Mutating a nanobody against cell division protein ZapA

The target is cell division protein ZapA from Nitrososphaerota, possibly a single domain of it. The site is mostly helical, and the binder is a 125-residue nanobody (VHH). All structures and binding effects described here come from computation, and none is an experimental measurement.

Target sequence: MIKEKIKVNNRSYDISLNEQTQMYAMKLRRLYQQSYSDMDSFDEVSSEISSTISNLLKHAASPEVREDDMDGVIQQILKMYEKSVKK

Starting nanobody sequence: QVQLVESGGGSVQAGGSLRLSCVASGDLSNIYAMGWFRQAPGKEREGVAALITGDGSTYYADSVKGRFTVSLDNAKNTVYLQMNSLKPEDTALYYCAAGRVLGKLALLTVLYAYWGQGTQVTVSA

Residues are numbered sequentially along each chain, without an antibody numbering scheme. The starting design meets the target mainly through CDR3, with further contacts from CDR1 and the framework. Each step is compared with the parent sequence, meaning the best design up to that point. All mutations are in the nanobody.

Step 1. R100T and A113L, both in CDR3, have a strongly negative predicted effect, and no reliable pose emerges. In the parent, Arg100 hydrogen-bonds to the target's Ser35 and Tyr36 and packs against both, as well as Phe42. Ala113 lies against Tyr36 and bonds to it through its backbone. Threonine probably lacks arginine's reach, while leucine may crowd Tyr36, but this pair cannot separate the two effects.

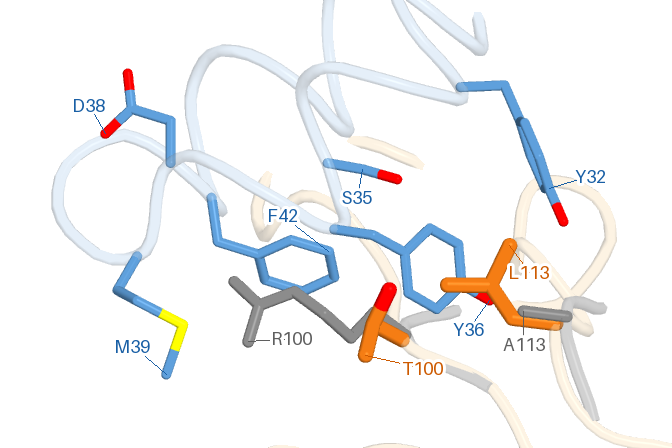
R100T and A113L overlaid on the parent pose near target Tyr36 and Phe42, with old side chains gray, new ones orange and target residues blue. These views use one predicted model apiece and draw its polar contacts as dashes; the text follows the consensus of the predictions, so the two can differ.

Step 2. With Y32L in CDR1, predicted binding is improved. The nanobody's Tyr32 packs against the target's Phe42, and leucine does the same, so the contacts do not explain the gain. A smaller, wholly nonpolar side chain may simply sit more comfortably against that ring. Y32L is carried forward.

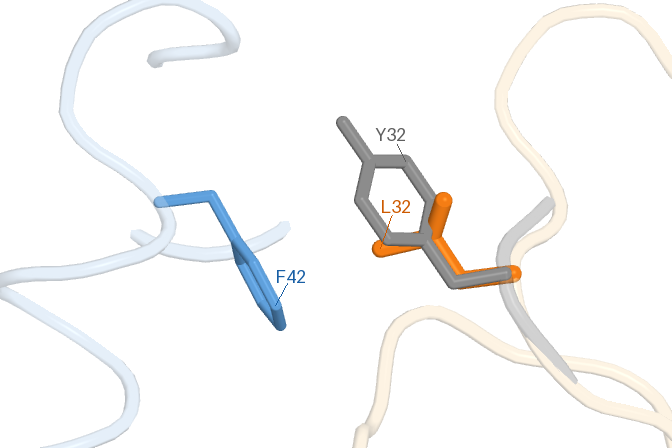
Y32L beside target Phe42.

Step 3. T109P in CDR3 makes the modelled interaction much weaker and leaves the pose uncertain. Thr109 hydrogen-bonds to the target's Asp71 and Gln75, with a further bond from its backbone to Asp71. Proline has neither a hydroxyl nor a backbone NH, and it restricts the loop's shape, so it probably cannot maintain this network.

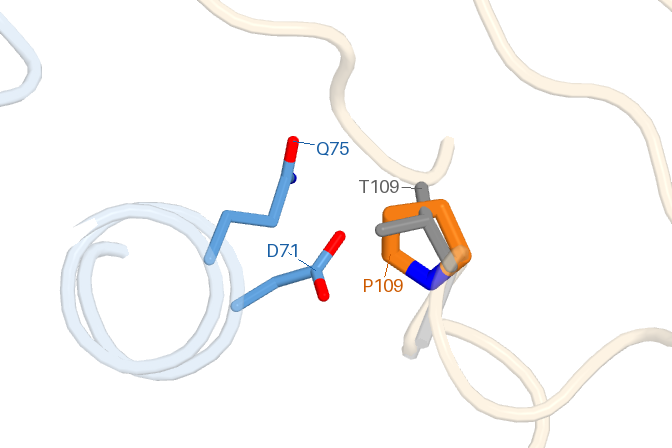
T109P overlaid on the parent pose, with target Asp71 and Gln75.

Step 4. Combining L102M with A113L in CDR3 greatly reduces predicted binding, and the complex cannot be modelled with confidence. Leu102 packs on the target's Phe42, a contact that the more flexible methionine might hold less well. However, A113L is shared with step 1, which casts suspicion on the added bulk beside target Tyr36. The effect of L102M itself remains unknown.

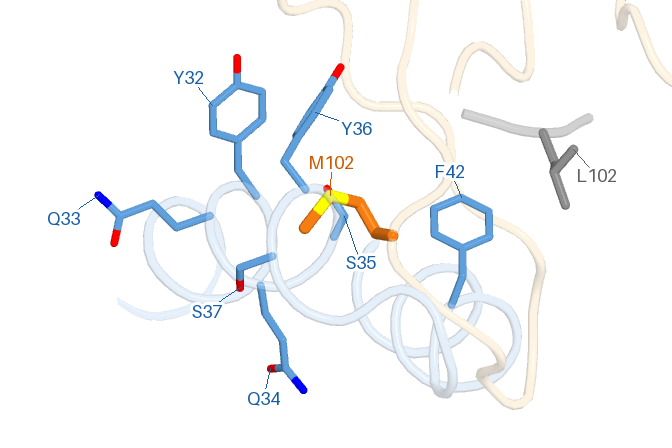
L102M overlaid on the parent pose, with target residues Tyr32 through Ser37 and Phe42.

Step 5. The predicted effect of Y112I in CDR3 is strongly negative, with no dependable pose. Tyr112 only grazes the target's Tyr32 and Tyr36, so direct contacts hardly account for the loss. Its ring may support the fold of CDR3, or the β-branched isoleucine may disturb the backbone between Leu111 and Ala113, both of which bond to target Tyr36.

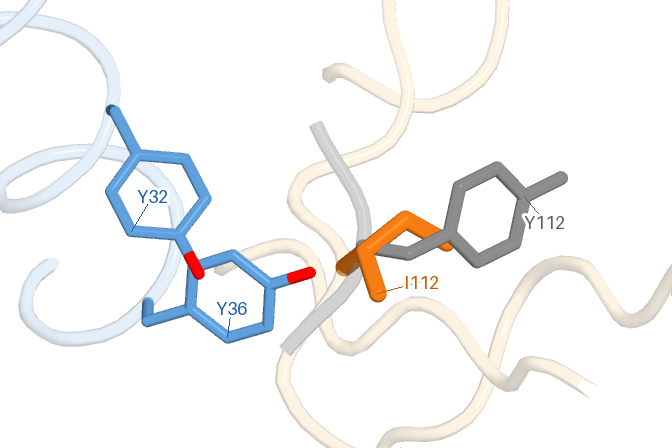
Y112I overlaid on the parent pose, with target Tyr32 and Tyr36.

Step 6. L108Y in CDR3 makes the modelled interaction stronger. Leucine packs only against the target's Asp71, whereas tyrosine also reaches Ile53, Met70 and Ile74. The broad ring appears to cover a hydrophobic patch that leucine leaves open. Elsewhere, the nanobody's Tyr112 gains a backbone hydrogen bond to target Tyr32, framework Glu44 packs on target Gln76, and framework Asp62 no longer packs against the like-charged target Asp68. L108Y joins Y32L in the parent sequence.

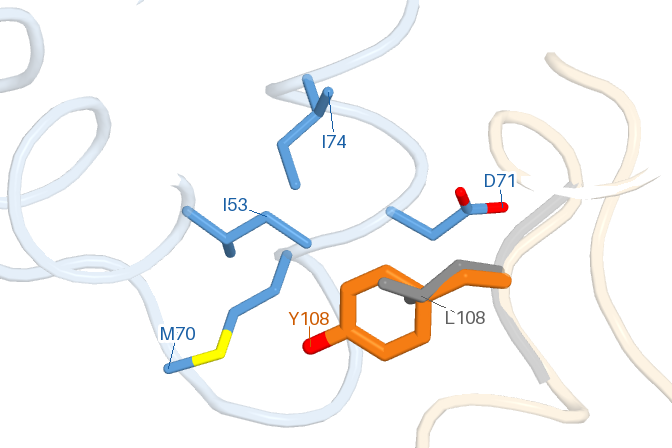
L108Y among target Ile53, Met70, Asp71 and Ile74.

Step 7. G99S and L107V, both in CDR3, reduce predicted binding sharply, and the nanobody has no convincing placement. Gly99 makes only marginal contact with the target's Tyr36, as does Leu107 with Asp71, so lost contacts are a poor explanation. Glycine may permit a backbone shape or close fit that serine cannot, and valine's branching may strain the loop. Either mutation could be responsible.

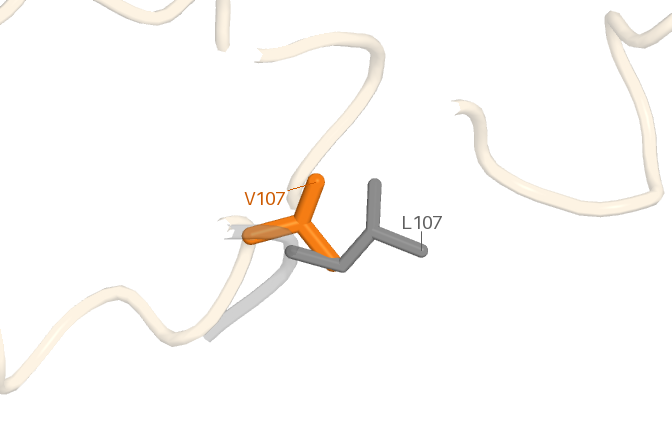
L107V, with no target residue near enough to be shown.

Step 8. After L105Y in CDR3, predicted binding is essentially unchanged. In this parent, Leu105 packs on the target's Ser50. Tyrosine keeps that contact, adds a hydrogen bond to the same serine and reaches Ile53. These additions bring no net gain, perhaps because burying polar groups costs about as much as the new contacts return. The parent sequence keeps leucine.

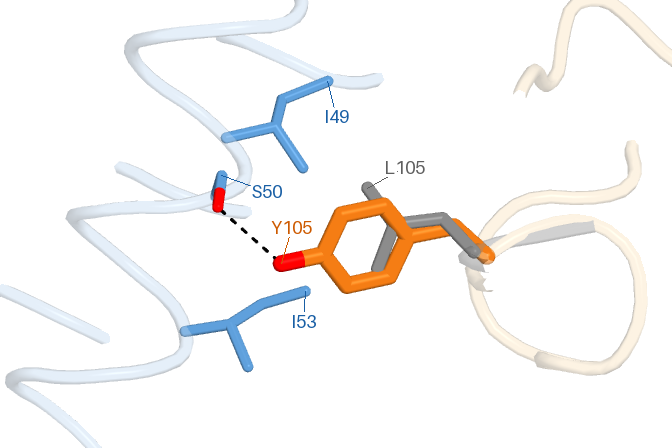
L105Y beside target Ile49, Ser50 and Ile53.

Step 9. N30R in CDR1 and L107N in CDR3 together have a positive predicted effect. Asn30 packs on the target's Met39, while the longer arginine instead hydrogen-bonds to the backbone of Tyr36. Asn107, like the leucine it replaces, scarcely meets target Asp71. Elsewhere, Leu105 gains packing on target Ser46 and Ile49, Thr109 shifts its packing from Asp71 to Gln75, and Tyr112 loses its backbone bond to target Tyr32. The arginine's bond is a plausible source of the gain, but so is an adjustment of CDR3. Both mutations are carried forward.

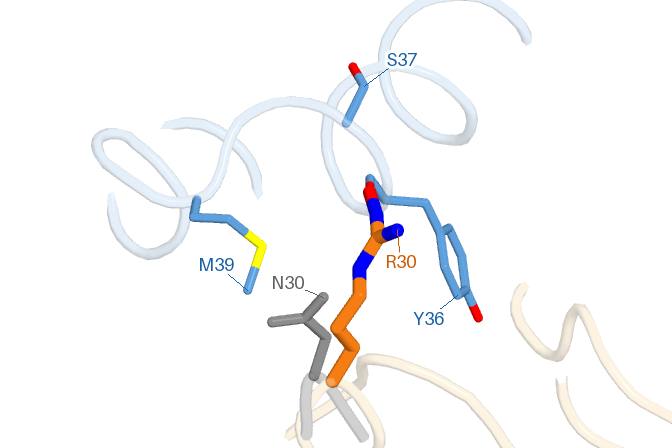
N30R near target Tyr36, Ser37 and Met39.

Step 10. Y108L restores the original CDR3 residue, and predicted binding is reduced. Contact with the target's Ile53, Met70 and Ile74 disappears, leaving only Asp71. Leu105 also loses target Ser46, and Thr109 moves its packing from Gln75 back to Asp71. This reversal supports the reading of step 6, that the ring is useful because it covers the hydrophobic patch.

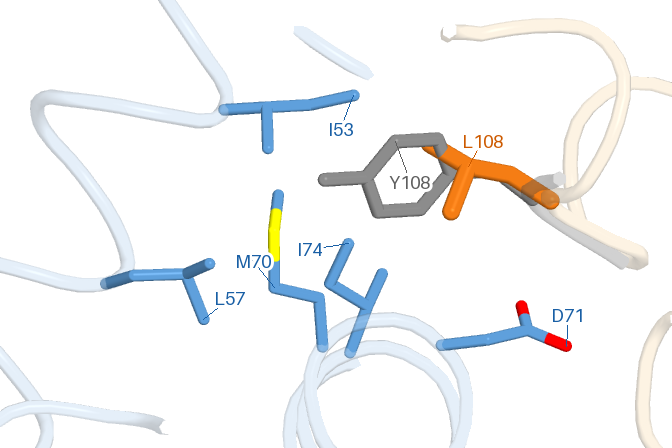
Y108L with target Ile53, Leu57, Met70, Asp71 and Ile74.

Step 11. With A113F in CDR3, the modelled interaction gets much weaker and no trustworthy pose is found. Alanine's methyl group already lies against the target's Tyr36, and its backbone bonds to the same residue. Although two aromatic rings can stack favorably, there is probably no room here for a second ring without pushing the backbone away.

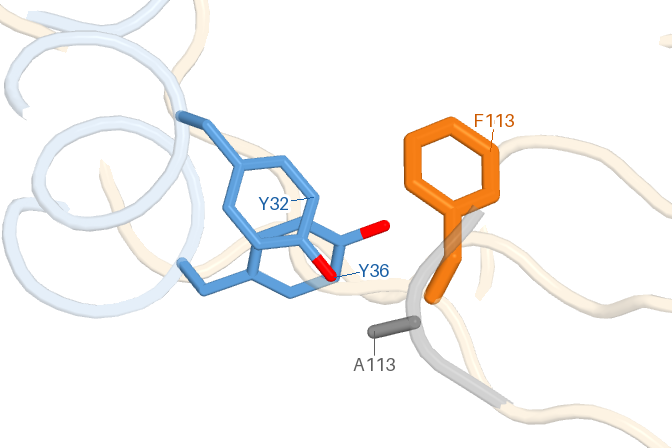
A113F overlaid on the parent pose, with target Tyr32 and Tyr36.

Step 12. L111F in CDR3 has a strongly negative predicted effect. Leu111 packs on the target's Ile49 and makes a backbone hydrogen bond to Tyr36. Phenylalanine keeps both and adds Leu28 and Ile53, while Thr109 regains packing on Asp71. However, the nanobody's Leu105 loses its contacts with target Ser46, Ile49 and Ser50. The larger ring seems to fit only by displacing another part of the loop, so one residue's extra contacts can come at the expense of the whole interface.

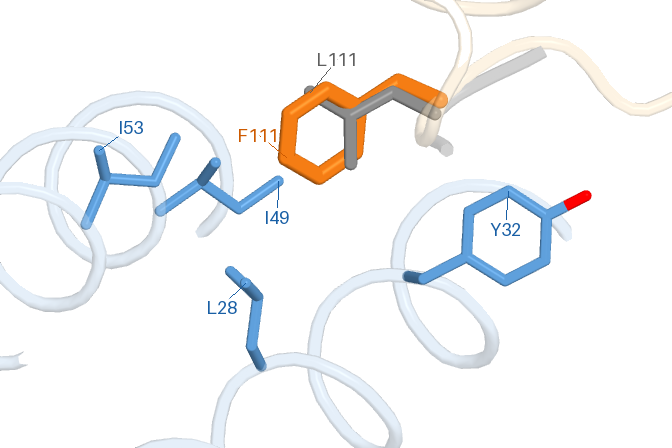
L111F among target Leu28, Tyr32, Ile49 and Ile53.

Step 13. Predicted binding is greatly reduced by Y108N in CDR3, and the pose becomes unreliable. Asparagine is short and polar, poorly suited to replacing a ring that lies across the target's Ile53, Met70, Asp71 and Ile74. The order of tyrosine, then leucine, then asparagine suggests that both size and nonpolar surface matter here.

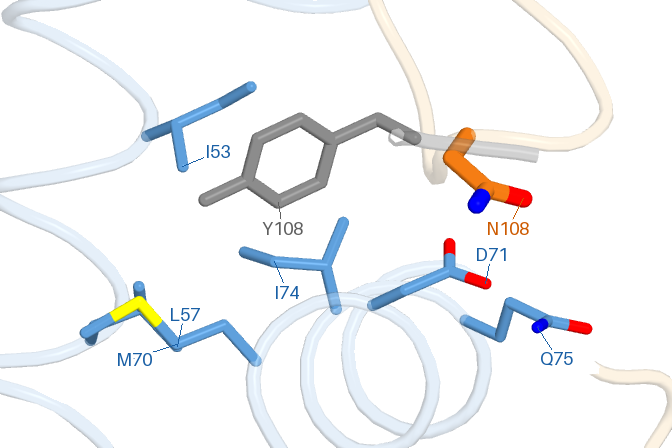
Y108N overlaid on the parent pose, with target Ile53, Leu57, Met70, Asp71, Ile74 and Gln75.

Step 14. L111I in CDR3 weakens the modelled interaction greatly, leaving no well-defined complex. Isoleucine matches leucine in size and hydrophobicity but branches closer to the backbone. That difference may spoil the packing on the target's Ile49 or the backbone bond to Tyr36. Together with step 12, it suggests that this position is sensitive to shape as well as volume.

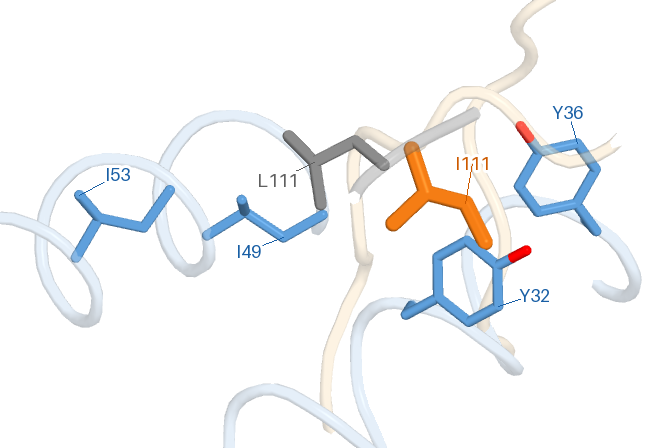
L111I overlaid on the parent pose, with target Tyr32, Tyr36, Ile49 and Ile53.

Step 15. For A113L alone, the predicted effect is strongly negative, with no credible pose. Like phenylalanine, leucine probably overfills the space that this CDR3 alanine occupies against the target's Tyr36. Although the parent has changed since steps 1 and 4, A113L could be enough to explain both results, so they say little about R100T or L102M.

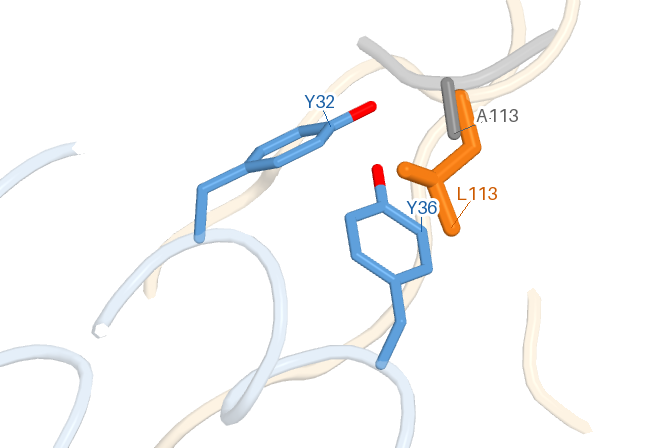
A113L overlaid on the parent pose, with target Tyr32 and Tyr36.

Step 16. L105I in CDR3 reduces predicted binding by a large margin, and the pose shifts. Leucine packs on the target's Ser46, Ile49 and Ser50, whereas isoleucine meets only Ile53. Leu111 gains contact with target Tyr32, but Arg100 loses Met39, Tyr108 loses Ile53 and Val110 loses Gln75. Since the larger tyrosine is tolerated in step 8, the likely difficulty is branching next to the backbone rather than bulk.

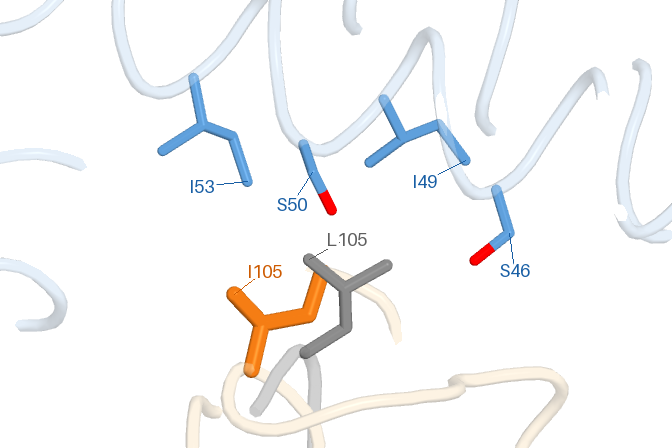
L105I beside target Ser46, Ile49, Ser50 and Ile53.

Step 17. Under R100M and T109N, both in CDR3, the modelled interaction becomes far weaker and the placement is doubtful. Methionine cannot reproduce Arg100's side-chain hydrogen bond to the backbone of target Ser35. Asparagine is polar, but its geometry may not suit Thr109's bonds to target Asp71 and Gln75. Two polar anchors change at once, so the loss cannot be assigned to either from this step.

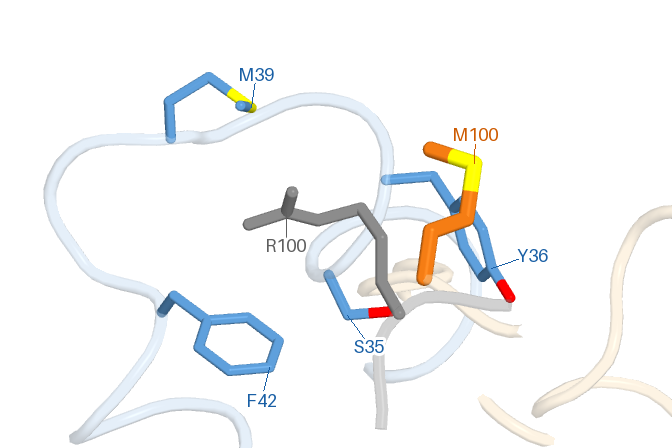
R100M overlaid on the parent pose, with target Ser35, Tyr36, Met39 and Phe42.

Step 18. The predicted effect of L111Y in CDR3 is strongly negative, and no pose can be relied on. Tyrosine brings the bulk of phenylalanine, plus a hydroxyl, to the nonpolar surroundings of the target's Ile49. None of the three replacements matches leucine, which points to a closely fitted pocket.

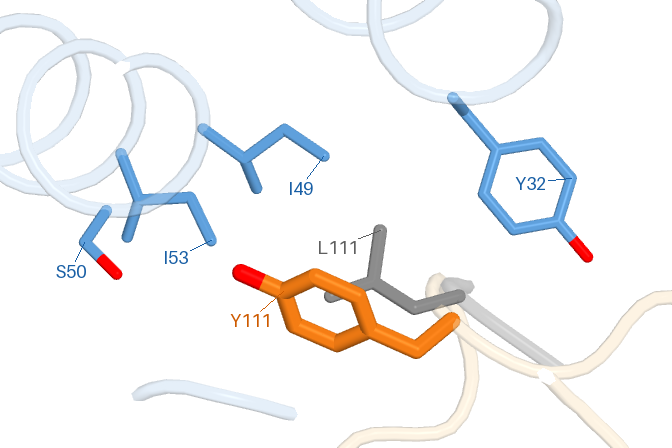
L111Y overlaid on the parent pose, with target Tyr32, Ile49, Ser50 and Ile53.

Step 19. R100M by itself greatly reduces predicted binding, again without a dependable pose. In the parent, this CDR3 arginine packs on the target's Tyr36, Met39 and Phe42, bonds to Tyr36 through its own backbone, and donates a hydrogen bond to the backbone of Ser35. Methionine offers a long nonpolar chain but no guanidinium group, so the charged, hydrogen-bonding tip appears important. This mutation is enough to account for step 17, leaving the effect of T109N unresolved.

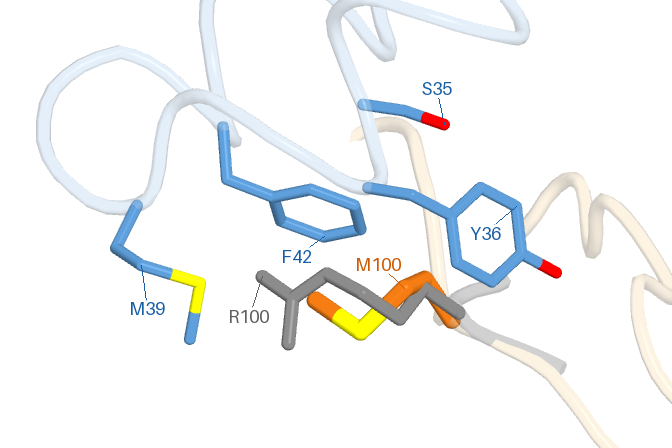
R100M overlaid on the parent pose, near target Ser35, Tyr36, Met39 and Phe42.

The best design overall is the one from step 9, carrying N30R, Y32L, L107N and L108Y. Its predicted binding is greatly improved over the starting design, and its interface is modelled with confidence.

Final nanobody sequence: QVQLVESGGGSVQAGGSLRLSCVASGDLSRILAMGWFRQAPGKEREGVAALITGDGSTYYADSVKGRFTVSLDNAKNTVYLQMNSLKPEDTALYYCAAGRVLGKLANYTVLYAYWGQGTQVTVSA

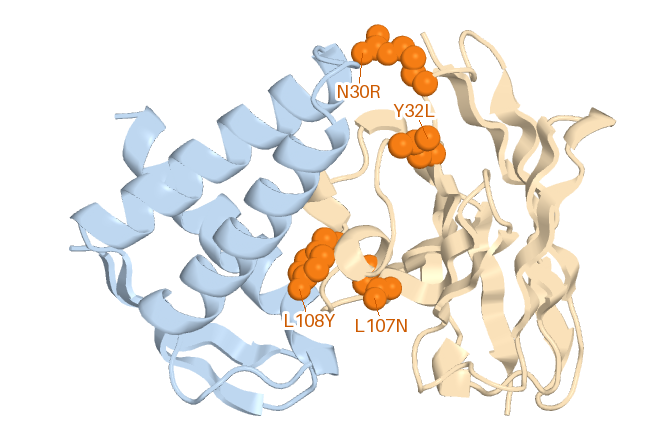
The whole final complex, with the target pale blue, the nanobody pale orange and the side chains that differ from the start as orange spheres.

Around the target's Tyr36 and Phe42, the predictions favor a close fit secured by hydrogen bonds. The nanobody needs arginine's length and polar tip at position 100, a side chain as small as alanine at 113, and tyrosine rather than isoleucine at 112. Leucines at 32 and 102 cover Phe42. Arg30 adds a bond to the backbone of Tyr36, although its benefit is seen only together with Asn107.

Across the target's Ile49, Ile53, Met70 and Ile74, the predictions favor hydrophobic side chains of particular shapes: leucine at nanobody position 111, leucine or tyrosine at 105, and a broad ring such as tyrosine at 108. Alongside them, Thr109 hydrogen-bonds to target Asp71 and Gln75. Val110 packs on target Ile74, Gln75 and Leu78, and framework Glu44 and Arg45 bond to Gln76 and Gln75, though these three positions are untested.

The changes to avoid, according to the predictions, are added bulk at 113, aromatic rings at 111, isoleucine at 105, 111 or 112, proline at 109, a small polar residue at 108 and loss of the arginine at 100. Extra contacts appear to help only when the rest of CDR3 can keep its hold on the target.